Side-chain replacements in a nanobody against trimethylguanosine synthase

The target is trimethylguanosine synthase: MATPEKKSIVIDAFAGAGGNAIAFAQSTKWKRVYAIEKDPAILECAKHNAKIYGVEDKITWFQGDCFDILKNQLKDLAPYSVIFASPPWGGPGYRSNSVFNLSNMEPYSIETLYSEFSAFTTDMALFLPRTSDLRQLAALAKNGSKVMVMHYCMDGASKALCAYYGDLKFE

The starting nanobody, numbered sequentially along the chain: DVQLVESGGGVVQPGGSLRLSCVASGYTSDLFMMGWYRQAPGKEREKVAHIYTDGIAIYADSAKGRFTISRDESKNTVYLQMNSLRPEDTAAYYCRAQDSITGKDYWGQGTLVTVSS

This is the structural model for those sequences.
């Protein structure tokens, strides 16, 4: 993931057990990883995993709601930060071969996620179902903004996609 | 329990310099932000500078160009280098630290800076 030169922080808004935060911390691209998880038991697992991979000193953990933390603790860091989000997708509907309506994501629709994150920064990457409605993704990029969509593939088959907004580019 | 101890305050003439220090102890999780605030008599406490674990420093307009915040390699000590001091910089200066996990703020007891002839 390529970023504007001034942006040295990646925020993992839905850190879970730490998989993406650890991958970001293993990269030489990021000066600091800020990882947010609201479930304290899952957060403890993520911290343990980061210790196993030897990257605990590159990750700062936050316990809480990512929207609140972005508006409060991290507010002043927005000019230096990009958001990565692997949100929950909701029920099994995303697993079908039909186009998935991103407004049906639970607990947060794509519109809610984009609105909340773009108030902090428009430089965001969203990890979404492989069948995501690309028209919905394009519609979020208003007023000449661009979105880049890259499919994550394994064995020649798409498994997921990542939508890049703002000045973010796939590398 | 986190404790913050400030030092380096004193009396200085206009145009002079002071360096404030704040030492943190007793923390069990990451203090992702440390910073300086000040309060003049009869005024509200105001931000002077913040520094984050990645070394990014954010300054109030009144401090830009004259003050420099820094943090030592251990990250348990923060400094405020104050240059070109003016009488309006006279205040009690307080260290602040914020714990990322709990979101809790910690404050020192303050160190007095007096700028006068």

All structures and changes in binding described here are computational predictions, not experimental observations.

1. The first design carries p.Thr53Asp, and predicted binding is stronger than for the starting nanobody. In CDR2, Thr53 only grazes target Arg32, Tyr34 and Thr60, all on strands. Asp53 forms a salt bridge with the arginine and hydrogen bonds with the other two, while binder Asp54 stops packing against target Lys31. A short side chain that properly engages this patch probably explains the gain. This design becomes the running best.

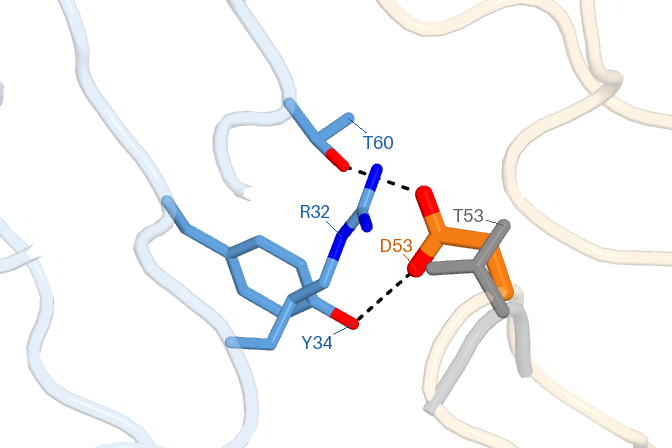
The p.Thr53Asp site, with the old side chain in gray, the new one in orange, and target Arg32, Tyr34 and Thr60 in blue. These views use one predicted model apiece and draw its polar contacts as dashes; some don't hold up in repeat predictions, and the text doesn't count them.

2. With p.Phe32Trp, predicted binding is about the same as for the running best. Phe32 in CDR1 already lies against target Tyr34, Phe62, Gln73, Leu74 and Leu77. The larger indole keeps these neighbours and adds target Thr60, but covering more of this largely hydrophobic surface apparently brings no net benefit. The replacement is not kept.

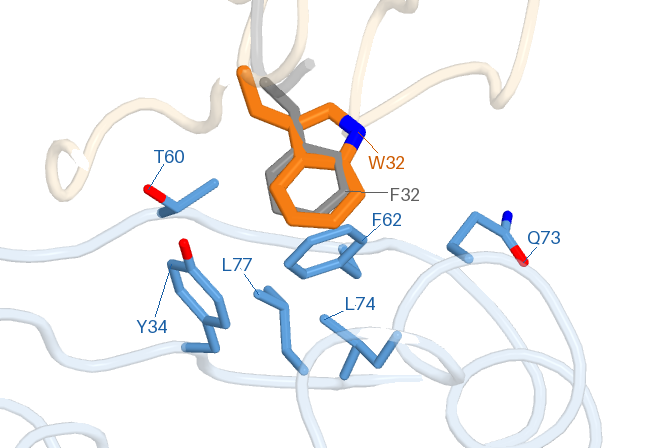
The p.Phe32Trp site with target Tyr34, Thr60, Phe62, Gln73, Leu74 and Leu77.

3. The replacement p.Asp53Glu weakens predicted binding. Glutamate preserves the salt bridge to target Arg32 and the hydrogen bond to Thr60, but loses the bond to Tyr34. Binder Phe32 also comes away from target Tyr34, Leu74 and Leu77. Since the charge is unchanged, the extra methylene is the likely problem, perhaps because it shifts how the neighbouring loops sit. Asp53 stays.

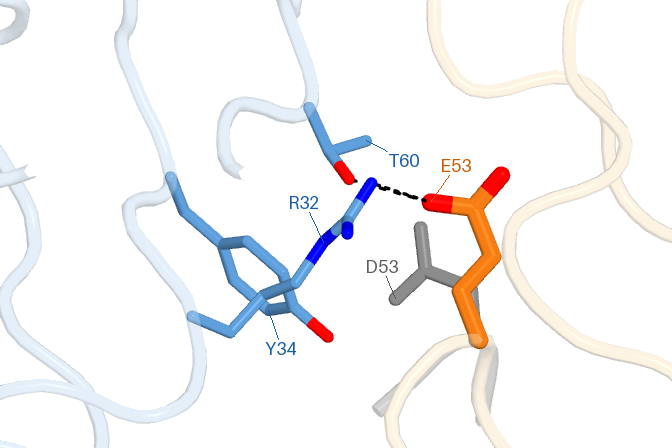
The replacement p.Asp53Glu beside target Arg32, Tyr34 and Thr60.

4. For p.Phe32Tyr + p.Asp99Ser, predicted binding is stronger. Tyr32 has a smaller footprint than the phenylalanine, keeping only target Phe62 and Gln73, and position 99 in CDR3 has no persistent target contact before or after. Next door, binder Ser100 gains a backbone-to-backbone hydrogen bond with target Gln63. Binder Asp53 and Asp54 gain packing against target Arg32 and Ile9, respectively, although Asp53 loses its bond to target Tyr34. The backbone pairing may contribute, but neither replacement can be credited alone. Both enter the running best.

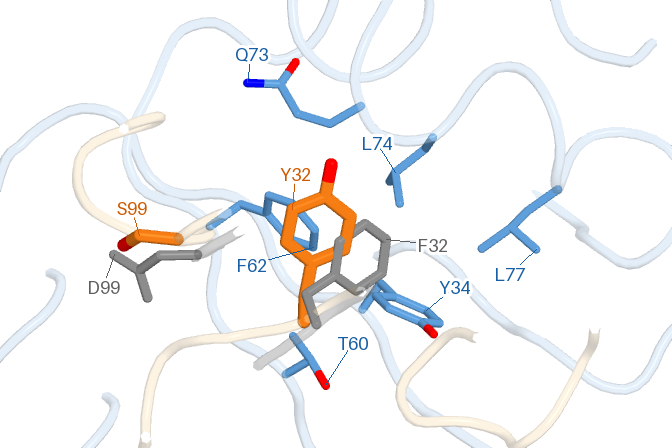
A view of p.Phe32Tyr + p.Asp99Ser with target Tyr34, Thr60, Phe62, Gln73, Leu74 and Leu77.

5. Introducing p.Asp53Val leaves predicted binding essentially unchanged. Valine gives up the salt bridge to target Arg32 and the hydrogen bond to Thr60, and simply rests against target Arg32 and Tyr34. The charge is therefore dispensable here: nonpolar contact from a compact side chain seems able to make up for the polar bonds. The running best retains Asp53.

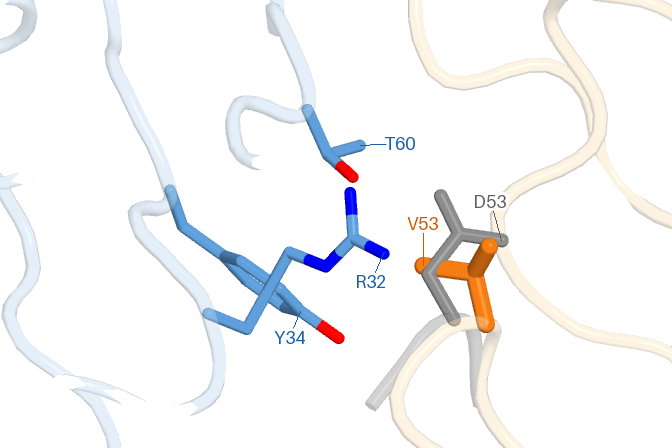
The p.Asp53Val site with target Arg32, Tyr34 and Thr60.

6. The design with p.Asp30Asn + p.Ile101Phe has weaker predicted binding. In CDR3, Ile101 lies against target Trp61 and Gln63, whereas Phe101 meets the helical target residues Leu43 and Lys47. The backbone bond from binder Ser100 to target Gln63 disappears, as does the faint contact between CDR1 position 30 and target Lys47. The bulky ring may draw CDR3 away from the strand, though the two effects cannot be separated. Neither replacement is kept.

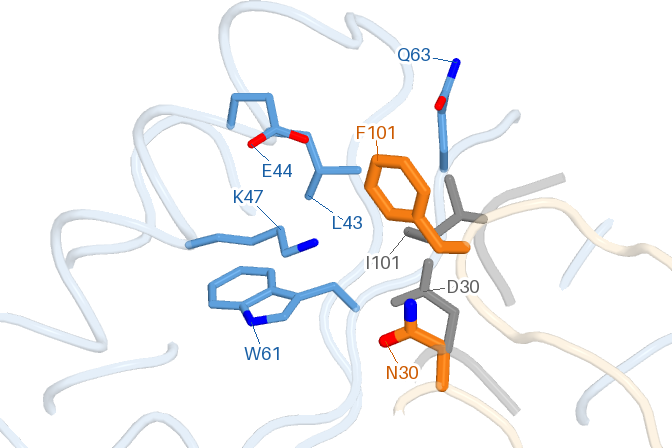
A view of p.Asp30Asn + p.Ile101Phe with target Leu43, Glu44, Lys47, Trp61 and Gln63.

7. With p.Tyr52Leu + p.Ile58Gly, predicted binding is weaker. Leu52 still touches target Leu77, as the tyrosine does, but Gly58 has no side chain to replace the isoleucine against target Asp76 and Tyr80. The binder's framework Lys47 also loses its salt bridge to target Asp76. New interactions, including binder Asp30 with target Lys47 and binder His50 with target Asp76, evidently do not compensate. Thinner CDR2 packing on this helical surface is a plausible cause, and the pair is dropped.

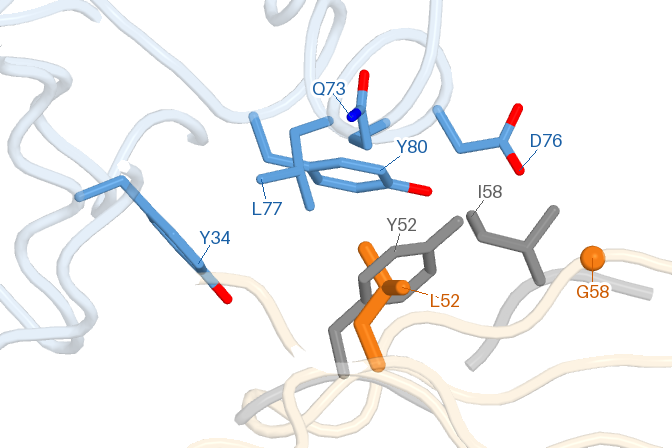
The pair p.Tyr52Leu + p.Ile58Gly with target Tyr34, Gln73, Asp76, Leu77 and Tyr80.

8. The combination p.Met33Ile + p.Asp54Ala strengthens predicted binding. Neither residue at CDR1 position 33 makes lasting contact with the target. Ala54 keeps the aspartate's packing against target Ile9 and Arg32, loses the backbone hydrogen bond to Lys31, and now bonds to Tyr34 through its backbone. Binder His50 gains a hydrogen bond to target Asp76, and binder Tyr52 packs against that aspartate and bonds to the backbone of target Gln73, while some packing is lost elsewhere. Removing a charge beside target Ile9 may help, or Ile33 may reposition the loops from within. Both pass into the running best.

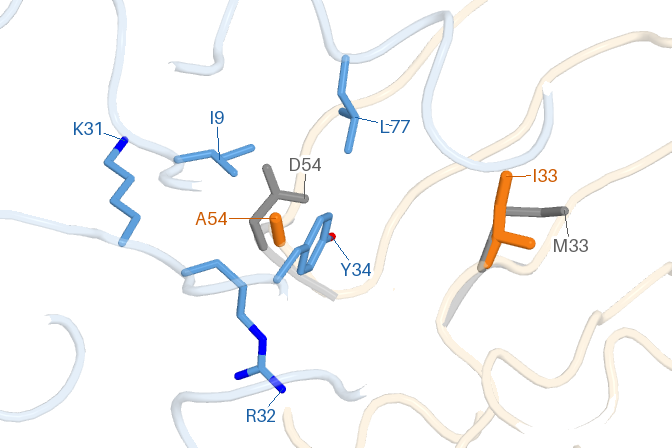
A view of p.Met33Ile + p.Asp54Ala with target Ile9, Lys31, Arg32, Tyr34 and Leu77.

9. For p.Asp30Ser + p.Tyr32Phe, predicted binding is weaker. In the running best, Asp30 forms a salt bridge with target Lys47, which serine cannot make. Phe32 spreads beyond target Phe62 and Gln73 onto Tyr34, Thr60, Leu74 and Leu77, but binder His50 and Tyr52 lose their newly gained contacts with target Asp76 and Gln73. The broader hydrophobic footprint seems not to repay the lost polar interactions. Asp30 and Tyr32 remain.

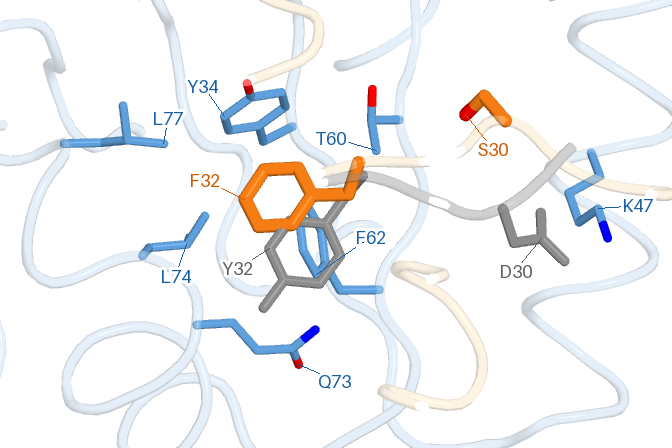
The pair p.Asp30Ser + p.Tyr32Phe with target Tyr34, Lys47, Thr60, Phe62, Gln73, Leu74 and Leu77.

10. Making p.Asp53Thr + p.Ile101Gln gives weaker predicted binding. Thr53 hydrogen bonds to target Tyr34 and Thr60 but no longer engages Arg32. Gln101 exchanges the isoleucine's packing against target Lys47 and Trp61 for a hydrogen bond to the Trp61 backbone. The result agrees with the preference for aspartate over threonine in design 1, although the glutamine may share responsibility. The running best is unchanged.

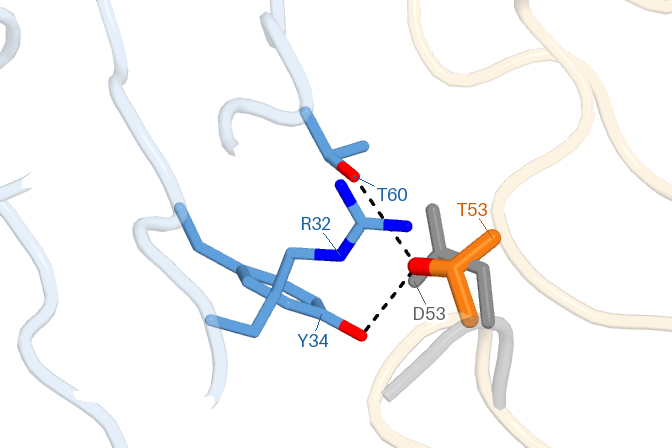
The p.Asp53Thr site with target Arg32, Tyr34 and Thr60.

11. The replacement p.Gly55Ile makes little difference to predicted binding. Gly55 in CDR2 has no stable target contact, while isoleucine reaches target Lys31 and Arg32, and binder Tyr52 and Ile56 pick up further packing. However, binder Ala54 loses its hold on target Ile9, Arg32 and Tyr34. The loop appears to trade one set of contacts for another, and glycine stays.

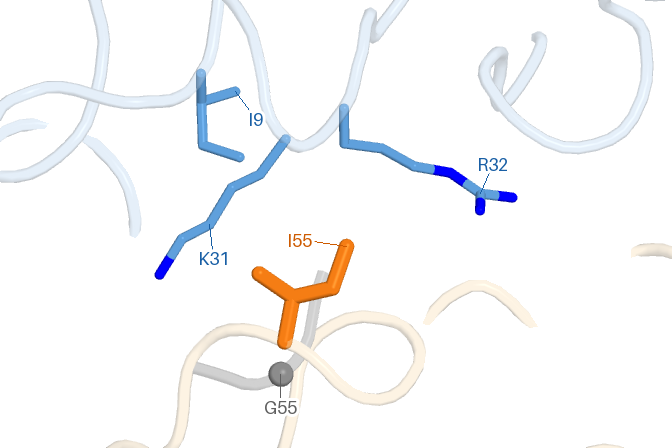
The replacement p.Gly55Ile beside target Ile9, Lys31 and Arg32.

12. With p.Ile58Lys, predicted binding holds roughly level. Either side chain lies against target Asp76, and the lysine forms no salt bridge despite its complementary charge. Its aliphatic stem presumably does the job of the isoleucine, which remains in the running best.

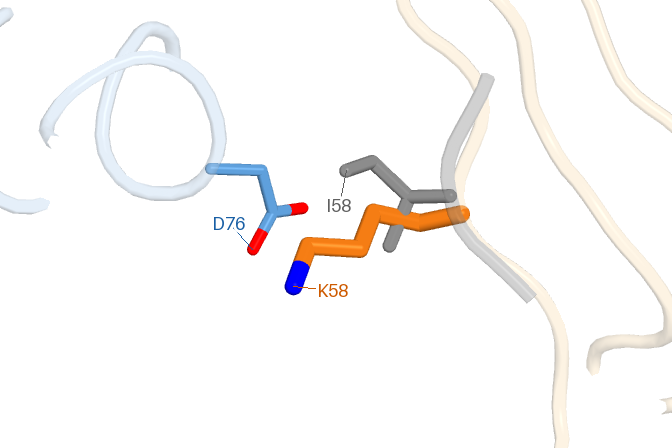
The p.Ile58Lys site with target Asp76.

13. For p.His50Tyr, predicted binding is about the same. Tyrosine takes over the histidine's hydrogen bond from CDR2 to target Asp76, while binder Tyr52 stops packing against that residue. The carboxylate seems to accept either donor, and His50 is retained.

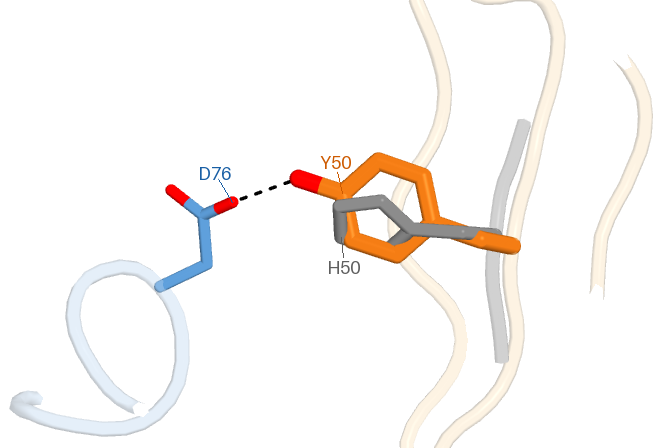
The replacement p.His50Tyr beside target Asp76.

14. The pair p.His50Lys + p.Tyr52Ile weakens predicted binding. Lys50 replaces the hydrogen bond to target Asp76 with packing and a salt bridge. Ile52 keeps contact with target Leu77 but loses the tyrosine's contact with Asp76 and its bond to the Gln73 backbone, which binder Tyr32 now bonds to instead. Binder Ala54 and Ile56 also let go of target Tyr34 and Leu77, respectively. As in design 7, losing Tyr52 may be costly, but neither design isolates it. Both replacements are discarded.

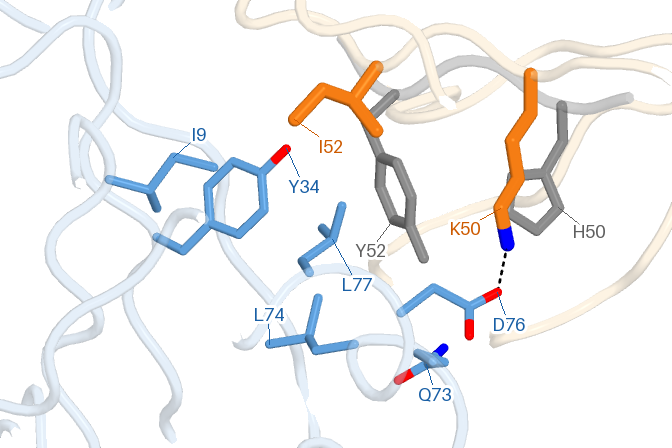
A view of p.His50Lys + p.Tyr52Ile with target Ile9, Tyr34, Gln73, Leu74, Asp76 and Leu77.

15. With p.Asp53Leu + p.Ser100Ile, predicted binding is far weaker. In the running best, Asp53 engages target Arg32, Tyr34 and Thr60, while Ser100 rests against target Phe62 and bonds to the backbones of Trp61 and Gln63. The new design cannot be placed reliably on the target, so its contacts are unknown. Larger hydrophobic side chains may fit poorly at one or both of these polar sites. Neither is carried forward.

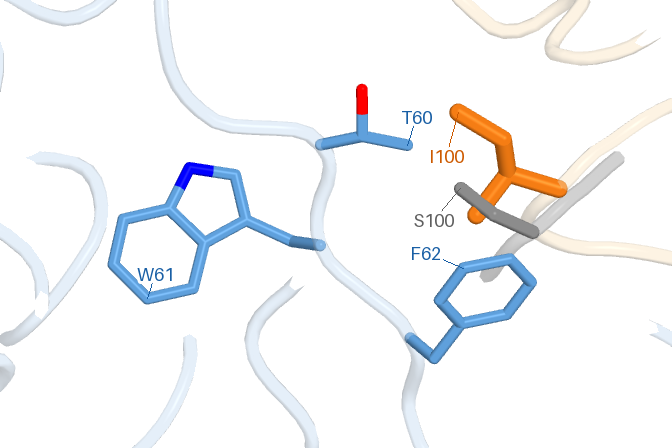
The p.Ser100Ile site with target Thr60, Trp61 and Phe62.

16. Introducing p.Asp30Asn + p.Ile56Val leaves predicted binding much as it is. Asn30 only brushes target Lys47, giving up the salt bridge, and Val56 covers target Leu77 and Tyr80 as the isoleucine does. The bridge thus looks dispensable, which hints that the accompanying replacements matter more than position 30 in designs 6 and 9. The running best keeps Asp30 and Ile56.

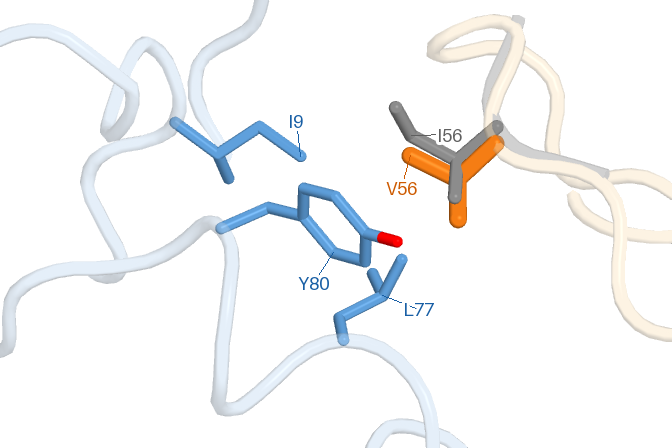
The replacement p.Ile56Val beside target Ile9, Leu77 and Tyr80.

17. For p.Ile101Asn, predicted binding is essentially unchanged. Asparagine swaps packing against target Lys47 and Trp61 for a hydrogen bond to that lysine, and binder Ser100 loses its backbone bond with target Gln63. The new bond may offset these losses, and losing the backbone pairing seems insufficient by itself to explain design 6. Ile101 stays.

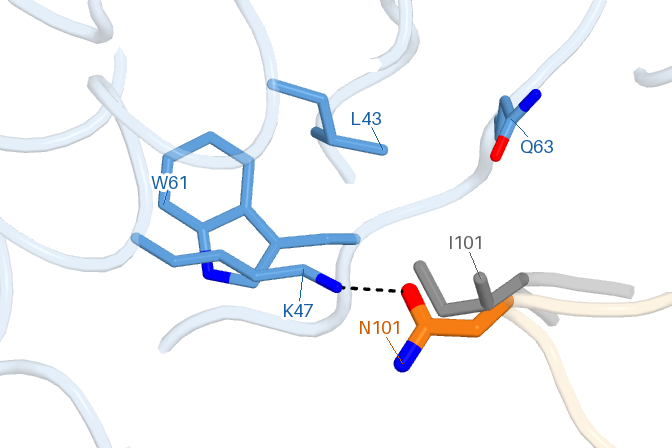
The p.Ile101Asn site with target Leu43, Lys47, Trp61 and Gln63.

The best design overall is design 8, which carries p.Phe32Tyr + p.Met33Ile + p.Thr53Asp + p.Asp54Ala + p.Asp99Ser. Its predicted binding is far stronger than that of the starting nanobody, and its interface is modelled with confidence.

Its sequence is: DVQLVESGGGVVQPGGSLRLSCVASGYTSDLYIMGWYRQAPGKEREKVAHIYDAGIAIYADSAKGRFTISRDESKNTVYLQMNSLRPEDTAAYYCRAQSSITGKDYWGQGTLVTVSS

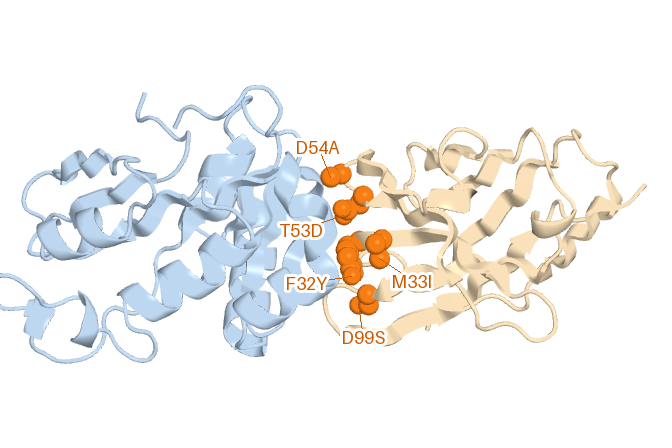
The whole final complex, with the target in pale blue, the binder in pale orange, and side chains that differ from the start as orange spheres.

Against the target's strands, the predictions favor compact side chains. The clearest case is binder position 53, facing target Arg32, Tyr34 and Thr60: aspartate improves on threonine, valine does about as well as aspartate, and the longer glutamate does worse. Binder Ala54 sits against target Ile9 and Arg32, and the small, polar Ser100 follows the target backbone from Trp61 to Gln63. Ala54 is favored together with Ile33, and Tyr32, lying against target Phe62 and Gln73, together with Ser99, so their individual contributions remain uncertain.

On the target's helical surface from Gln73 to Tyr80, the predictions favor packing combined with hydrogen bonds. The binder supplies these through tyrosine at 52, a donor such as histidine or tyrosine at 50, isoleucine or valine at 56, and a side chain with aliphatic length at 58, while framework Lys47 pairs with target Asp76. Near target Lys47 there is some latitude, with asparagine tolerated at binder position 30 or 101.

The predictions argue most strongly against combining Leu53 with Ile100. They also disfavor the paired replacements that make position 52 aliphatic, strip 58 to glycine, return 32 to phenylalanine, or put phenylalanine or glutamine at 101. Extra bulk at 32 or 55 and a positive charge at 58 bring no predicted gain, so an added contact should always be weighed against what it displaces nearby.